# Substitutions in a nanobody against antibiotic biosynthesis monooxygenase

The target is an antibiotic biosynthesis monooxygenase from Enterobacterales. The site spans helices, strands and loops, including a stretch near the end of the chain. No binder described here has been made or assayed, so all structures and outcomes are computed.

Target sequence: MALWQATFIFEKREYDDEFYALNKQIEQATLQSTGYLGMDSFRSADGKRLINNYYWSEREGMDASINDAHHLQAKQKSTQWIAGYQVIIAQIESTHNHQLEHPLQSFSHR

Starting nanobody: QVQLVEYGGGSVQAGGYLRLSCVASGSISSFNSMGWYRQAPGKERELVASININGAALYADSVKGRFTISRDNAKNTVYLQMNSLKPEDTAVYYCAALELGIEPQRYWGQGTQVTVSS

Predicted starting complex, target first:
Amino acid sequence: MALWQATFIFEKREYDDEFYALNKQIEQATLQSTGYLGMDSFRSADGKRLINNYYWSEREGMDASINDAHHLQAKQKSTQWIAGYQVIIAQIESTHNHQLEHPLQSFSHR
Amino acid sequence: QVQLVEYGGGSVQAGGYLRLSCVASGSISSFNSMGWYRQAPGKERELVASININGAALYADSVKGRFTISRDNAKNTVYLQMNSLKPEDTAVYYCAALELGIEPQRYWGQGTQVTVSS
């Protein structure tokens, strides 16, 4: 069974009401996407950089979340809200977990 | 603002059982995970059990086979069934939940005392 990861690394500029409205729709689309397993989030030590990791058991669900119309609209206007970002899309070759709360915690011996 | 409230703590003899519940209220978002941590006096807070949005559970080695976590998404509630309790399980138990979002917050309850006497 293949596992899929999208990682969004970014530094924010400033959010407005339009951003919050679009992001809410993006979150709902992600939550409802096929095979969604969850996300976790981290900040760099200086607090400026956020790292959000999202996981799926179905490539189709990941693609649907990424290609959601609200997500694409947010990307087109991202320079208003985001100073810079990096997106990484990956298929996970292997995963291991020891007593750490994580979206992939049930897959640790694969 | 999300608030987590724990119920079900108390005192019990070794070998007994308790069931904890944690109810989320307020401006409720979907949670990626909910779980239980515990802290005994003089010790660091430690993971007891966690359950993901898809129902997958993770347990600390010290509680495997004795504790069971479950969640009721319709009620925004997570439960911890604690069987075969030992004095070493004595601690304050905290509910935790991780919000879904672009800048997700982790929420913590106030804690509930569990005391297991020998």

Numbering is sequential along each chain and follows no antibody scheme. Residues belong to the binder unless labelled as the target's.

## Leu100 to Ala

Leu100, in CDR3, rests against target Glu27. Versus the starting design, the Ala variant is predicted to bind equally well, and Leu stays. Alanine makes no lasting contact, which suggests that the leucine side chain contributes little here.

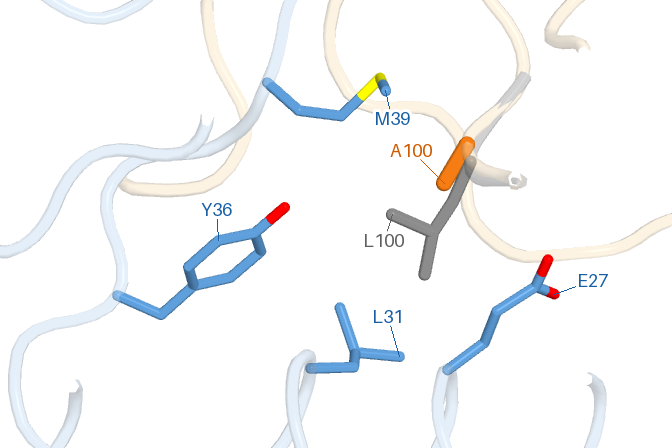
Leu100 to Ala, with the old side chain gray, the new one orange, and target Glu27, Leu31, Tyr36 and Met39 blue. Throughout, dashed lines are the polar contacts of just the one model drawn; the text goes by what most predictions agree on, which may be fewer bonds.

## Leu58 to Ala

Leu58, in CDR2, lies against target Gln99, Leu100 and Gln105. The substitution leaves predicted binding as it is and is not kept. Ala58 reaches only target Gln105, but framework Leu47 now meets target Leu100 and Glu101, perhaps compensating.

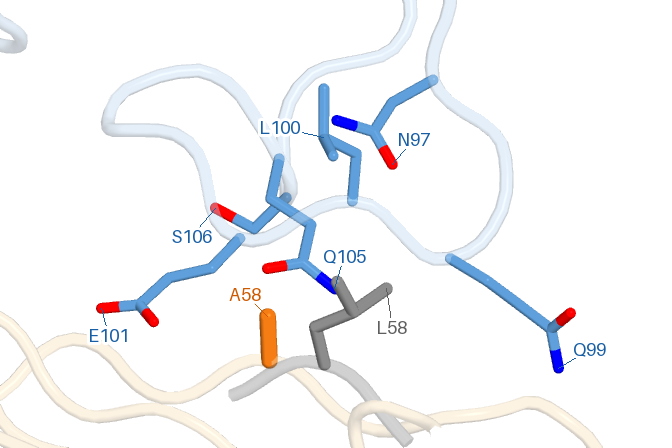
Leu58 to Ala, with target Gln99, Leu100, Glu101 and Gln105.

## Gly101 to His

Gly101, in CDR3, grazes target Glu27, Met39, Asn52 and Tyr54. The expectation is that His leaves binding unchanged, so Gly stays. Histidine also makes only glancing contact, so the position seems to tolerate bulk without using it.

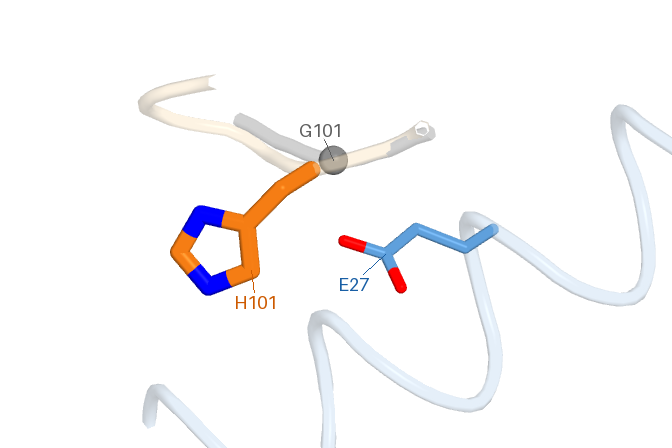
Gly101 to His, beside target Glu27.

## Ser30 to Thr, Ser50 to Ala, Asn52 to Ser and Pro104 to Met

Ser30 in CDR1 brushes target Leu31. In CDR2, Ser50 hydrogen-bonds to target Glu101 and Gln105, and Asn52 to the backbone of target His102 and Pro103. Pro104 in CDR3 sits on target Met39 and Ser41.

Versus the starting design, this variant is predicted to bind far worse and is dropped. It cannot be placed reliably on the target, so contacts cannot show which substitution is responsible.

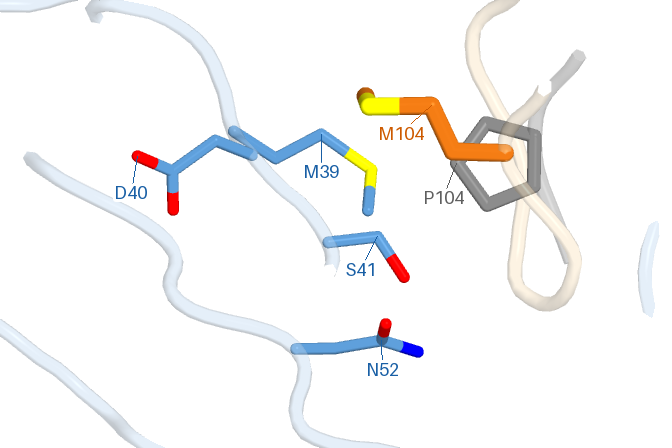
Pro104 to Met, with target Met39, Asp40, Ser41 and Asn52.

## Met34 to Ile, Ala56 to Gly, Ala57 to Val and Leu58 to Tyr

Met34 in CDR1 has no stable target contact. In CDR2, the Ala56 backbone hydrogen-bonds to target Gln105, which Ala57 skims, while Leu58 covers target Gln99, Leu100 and Gln105. Together, the substitutions strengthen predicted binding, giving a new best design so far.

Val57 takes over the backbone bond to target Gln105, and Tyr58 lies across target Gln99, Leu100 and Glu101. Gly56 grazes target Ser106, and Ile34 stays out of contact. Asn54 gains a hydrogen bond to the target Leu37 backbone, while Ser33 and Tyr37 lose theirs to target Glu101. CDR2 may fit better overall, but no single substitution can be credited.

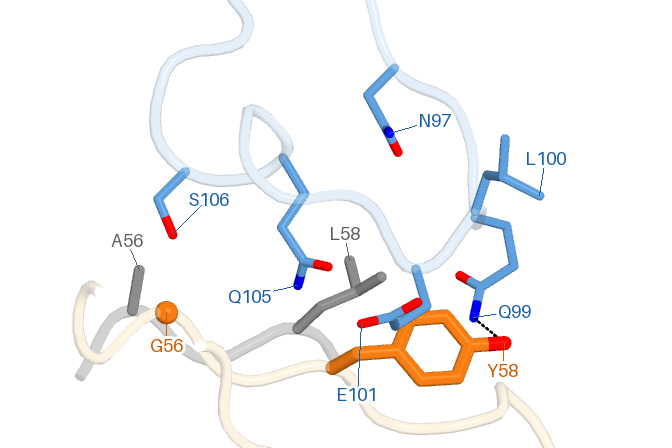
Leu58 to Tyr and Ala56 to Gly, with target Gln99, Leu100, Glu101, Gln105 and Ser106.

## Ser30 to Tyr, Tyr58 to Asp, Tyr59 to Thr and Leu100 to Trp

Ser30 brushes target Leu31, Tyr58 covers target Gln99 through Glu101, and the Tyr59 backbone bonds to target Gln99. Leu100 now contacts target Glu27, Thr30, Leu31, Met39 and Tyr54. The combination is expected to weaken binding greatly and is discarded.

Tyr30 and Thr59 make no lasting contact, and Asp58 meets only target Gln105. Trp100 adds packing and a hydrogen bond with target Tyr36. The CDR2 losses may outweigh that gain, though the effects cannot be separated.

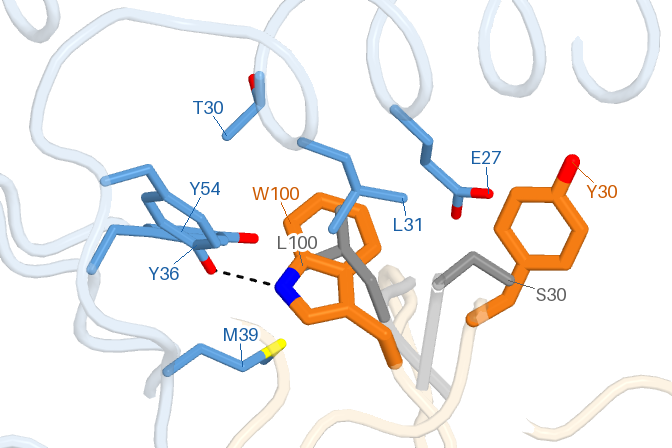
Leu100 to Trp and Ser30 to Tyr, with target Glu27, Leu31, Tyr36 and Met39.

## Ser30 to Asp, Asn32 to Gly, Leu100 to Tyr and Gly101 to Asp

Asn32 in CDR1 lies against target Gly38 and Met39 and bonds to the latter's backbone. Ser30 and Leu100 adjoin target Leu31, and Gly101 is near target Glu27. Versus the best design so far, the variant is modelled to bind far worse and is set aside. No dependable binding arrangement emerges. Removing the Asn32 side chain and adding negative charge are both plausible causes.

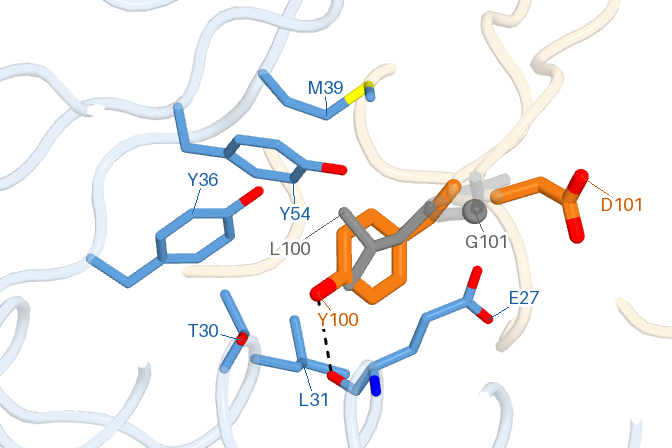
Leu100 to Tyr and Gly101 to Asp, with target Glu27, Leu31, Met39 and Tyr54.

## Gly101 to Asp

Here only Gly101 changes, at its light contact with target Glu27, Met39, Asn52 and Tyr54. The computed effect is to weaken binding, so Gly remains. Asp101 puts a carboxylate close to that of target Glu27. Since the larger histidine is tolerated in the starting design, repulsion is a likelier cause than size.

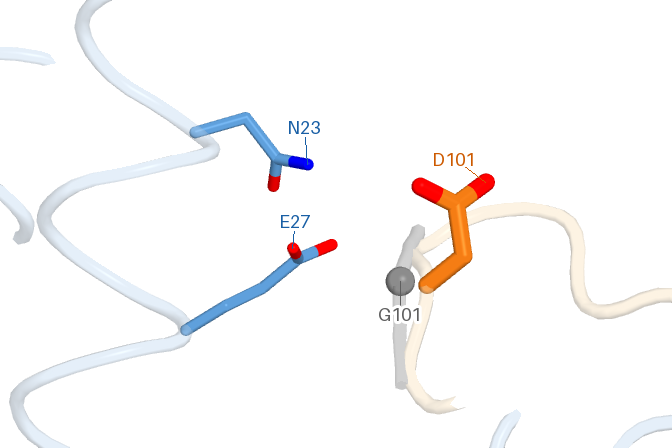
Gly101 to Asp, with target Asn23 and Glu27.

## Asn52 to Met

Asn52 now leans on target Pro103. The prediction is that Met leaves binding unchanged, and it is not adopted. Met52 reaches target Glu101, His102 and Gln105, but Tyr59 and Lys64 lose hydrogen bonds to target Gln99. The gains and losses may cancel.

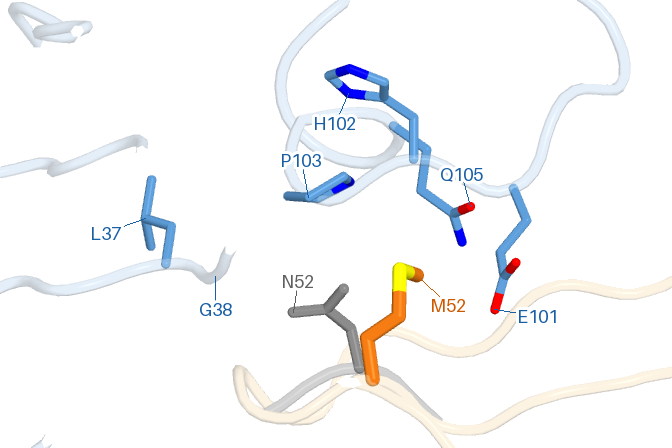
Asn52 to Met, with target Glu101, His102, Pro103 and Gln105.

## Leu100 to Pro

Leu100 sits among target Glu27, Thr30, Leu31, Met39 and Tyr54. Versus the best design so far, the Pro variant is predicted to bind better and is carried forward. Proline only skims target Glu27, Leu31 and Met39, while the Ile102 backbone gains a hydrogen bond to target Glu27. Because proline restricts backbone rotation, the benefit may come from holding CDR3 in a suitable shape.

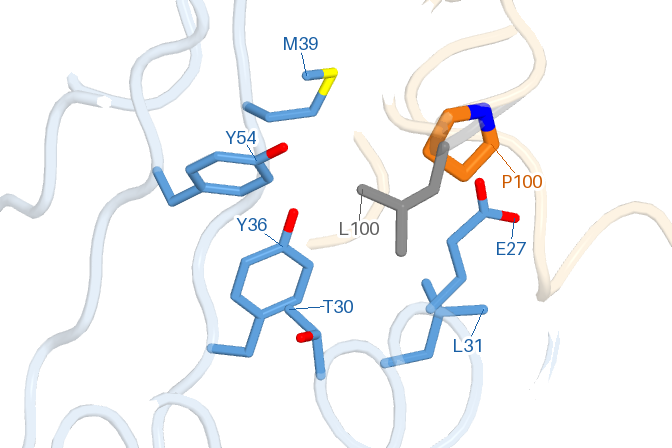
Leu100 to Pro, with target Glu27, Thr30, Leu31 and Met39.

## Glu99 to Leu

Glu99, in CDR3, has no persistent contact with the target. Replacing it strengthens predicted binding, and this variant becomes the best design so far. Leu99 settles against target Glu27. Asn32 gains a hydrogen bond to target Tyr36 and Ser50 one to target Glu101, although Ile102 loses its bond to target Glu27. Leucine probably helps by adding packing and removing a negative charge near an acidic residue.

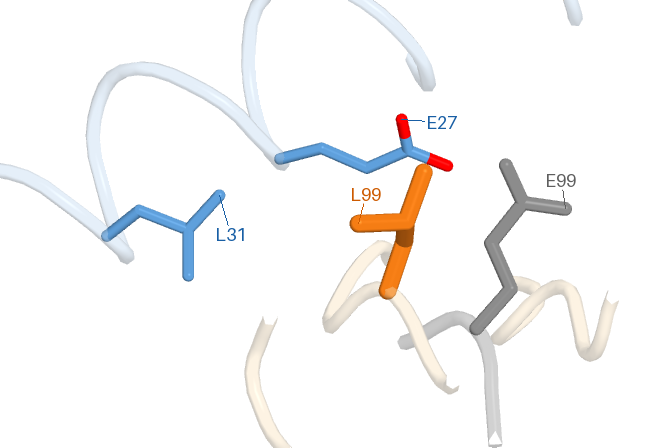
Glu99 to Leu, with target Glu27 and Leu31.

## Leu99 to Gly

Leu99 rests on target Glu27. Glycine is expected to weaken binding sharply, so Leu is retained. Gly99 holds no contact, the nanobody shifts on the target, and Asn32 loses its hydrogen bonds to target Tyr36 and Met39. Removing the original charge appears insufficient: the loop may also need leucine's packing, or suffer from glycine's flexibility.

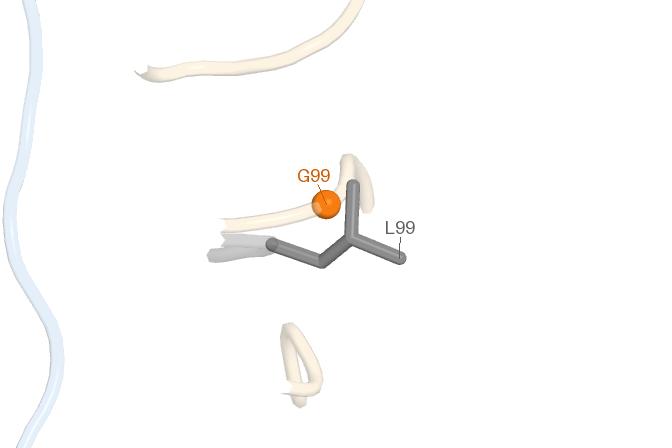
Leu99 to Gly, with the previous binder overlaid on the new pose and no target residue near enough to draw.

## Ile53 to Val

Ile53, in CDR2, contacts target Tyr36. Versus the best design so far, the Val variant is computed to bind about as well, and Ile stays. Valine keeps the contact, suggesting that either branched side chain suits this aromatic neighbour.

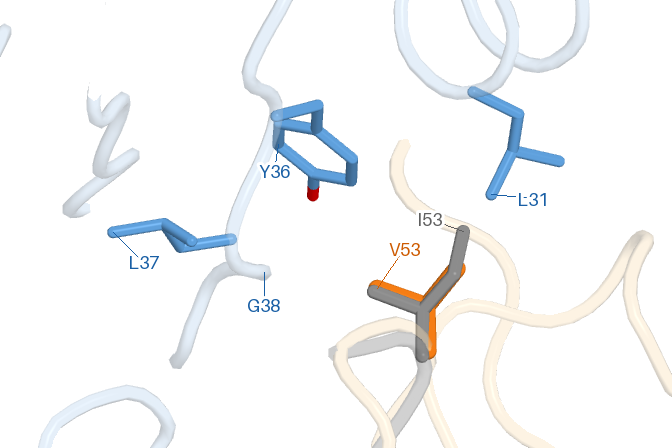
Ile53 to Val, with target Leu31, Tyr36, Leu37 and Gly38.

## Tyr58 to Phe, Pro100 to Ile, Glu103 to Asp and Pro104 to Asn

Tyr58 hydrogen-bonds to target Gln99, and Pro100 now nestles against target Glu27, Thr30, Leu31 and Met39. Glu103 in CDR3 forms a salt bridge with target Arg43 and hydrogen bonds with target Tyr15 and Asn23. Pro104 sits on target Met39, Ser41 and Asn52. The substitutions greatly weaken modelled binding and are not kept.

Phe58 retains packing without the hydrogen bond, and Ile100 meets target Thr30, Leu31 and Tyr36. The shorter Asp103 pairs with target Lys12 instead, and Asn104 touches only target Ser41. A poorer CDR3 fit is plausible, but no one substitution can be blamed.

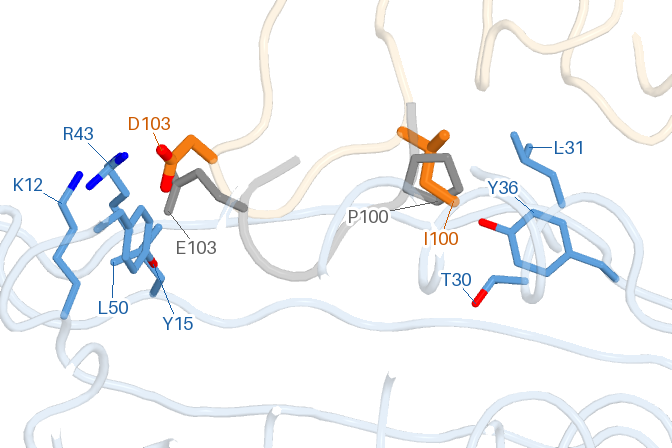
Pro100 to Ile and Glu103 to Asp, with target Lys12, Tyr15, Leu31, Tyr36 and Arg43.

## Pro100 to Phe

Pro100 contacts target Glu27, Thr30, Leu31 and Met39. The expectation is that Phe weakens binding, so Pro stays. The aromatic ring additionally reaches target Tyr36 and Tyr54, but Asn32 loses its bond to target Tyr36 and Leu99 leaves target Glu27. The extra surface seems not to repay the disturbed neighbours and lost backbone restraint.

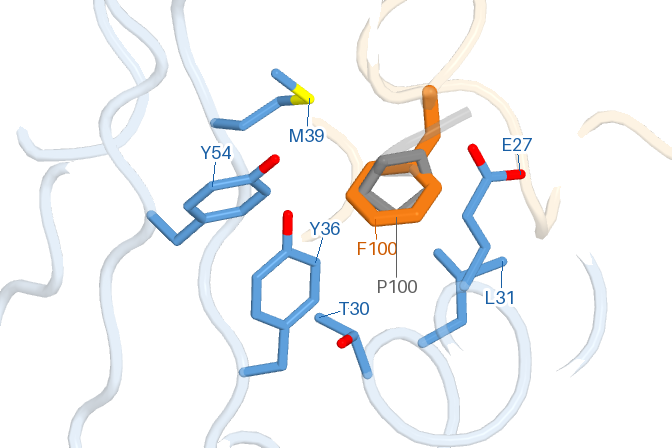
Pro100 to Phe, with target Glu27, Tyr36, Met39 and Tyr54.

## Asn32 to Tyr

Asn32 fits against target Gly38 and Met39, hydrogen-bonding to the latter's backbone and to target Tyr36. Versus the best design so far, the Tyr variant is predicted to bind far worse and is rejected. Tyr32 merely brushes target Tyr36, and Asn54 loses its bonds to the backbone of target Leu37 and Pro103. Despite new packing elsewhere, the ring is probably too large to replace the compact amide.

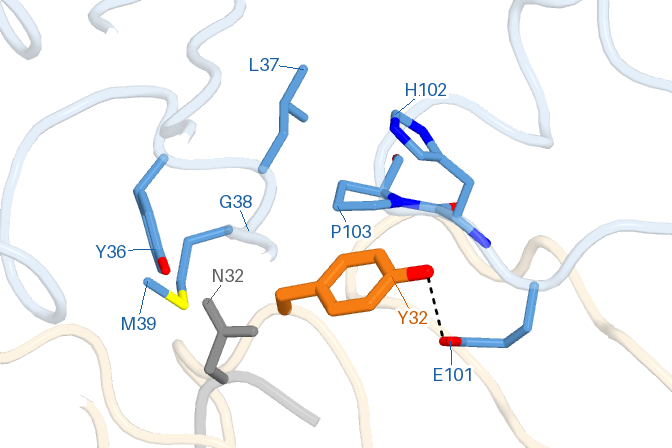
Asn32 to Tyr, with target Tyr36, Leu37, Gly38 and Met39.

## The resulting design

The best design overall carries Met34 to Ile, Ala56 to Gly, Ala57 to Val, Leu58 to Tyr, Glu99 to Leu and Leu100 to Pro. It is predicted to bind far better than the start, and its interface is modelled with confidence.

Final nanobody: QVQLVEYGGGSVQAGGYLRLSCVASGSISSFNSIGWYRQAPGKERELVASININGGVYYADSVKGRFTISRDNAKNTVYLQMNSLKPEDTAVYYCAALLPGIEPQRYWGQGTQVTVSS

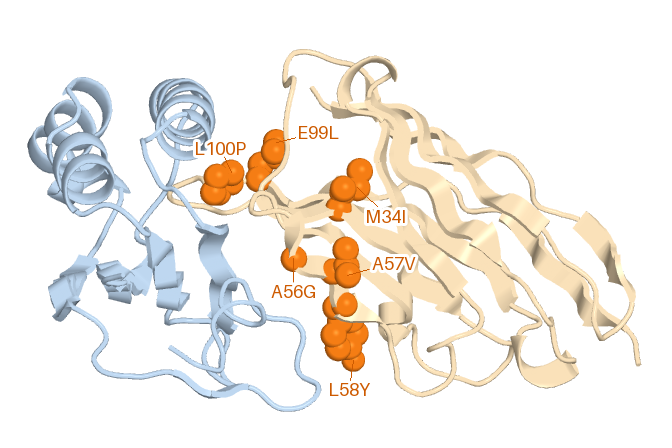
The final complex, with the target pale blue, the binder pale orange and the substituted side chains as orange spheres.

## What this target wants from a binder

The predictions favor a restrained CDR3 lying across the target's helices and strands, with nonpolar Leu99 against target Glu27 and proline at position 100. Ile102, never varied, supplies hydrophobic contact with target Phe10, Phe19 and Ile26. The long acidic Glu103 reaches target Tyr15 and Arg43, and Pro104 covers target Met39 and Ser41, though neither is tested alone.

In CDR1, they favor a compact hydrogen-bonding amide at position 32, facing target Tyr36 and Met39. In CDR2, Gly56, Val57 and aromatic Tyr58 line the target loop from Gln99 to Ser106, and are supported only as a group with Ile34. Positions 52 and 53 tolerate Met and Val, respectively.

The predictions argue against acidic residues at positions 99 and 101 near target Glu27, glycine at 99, and bulky aromatic rings at 32 or 100.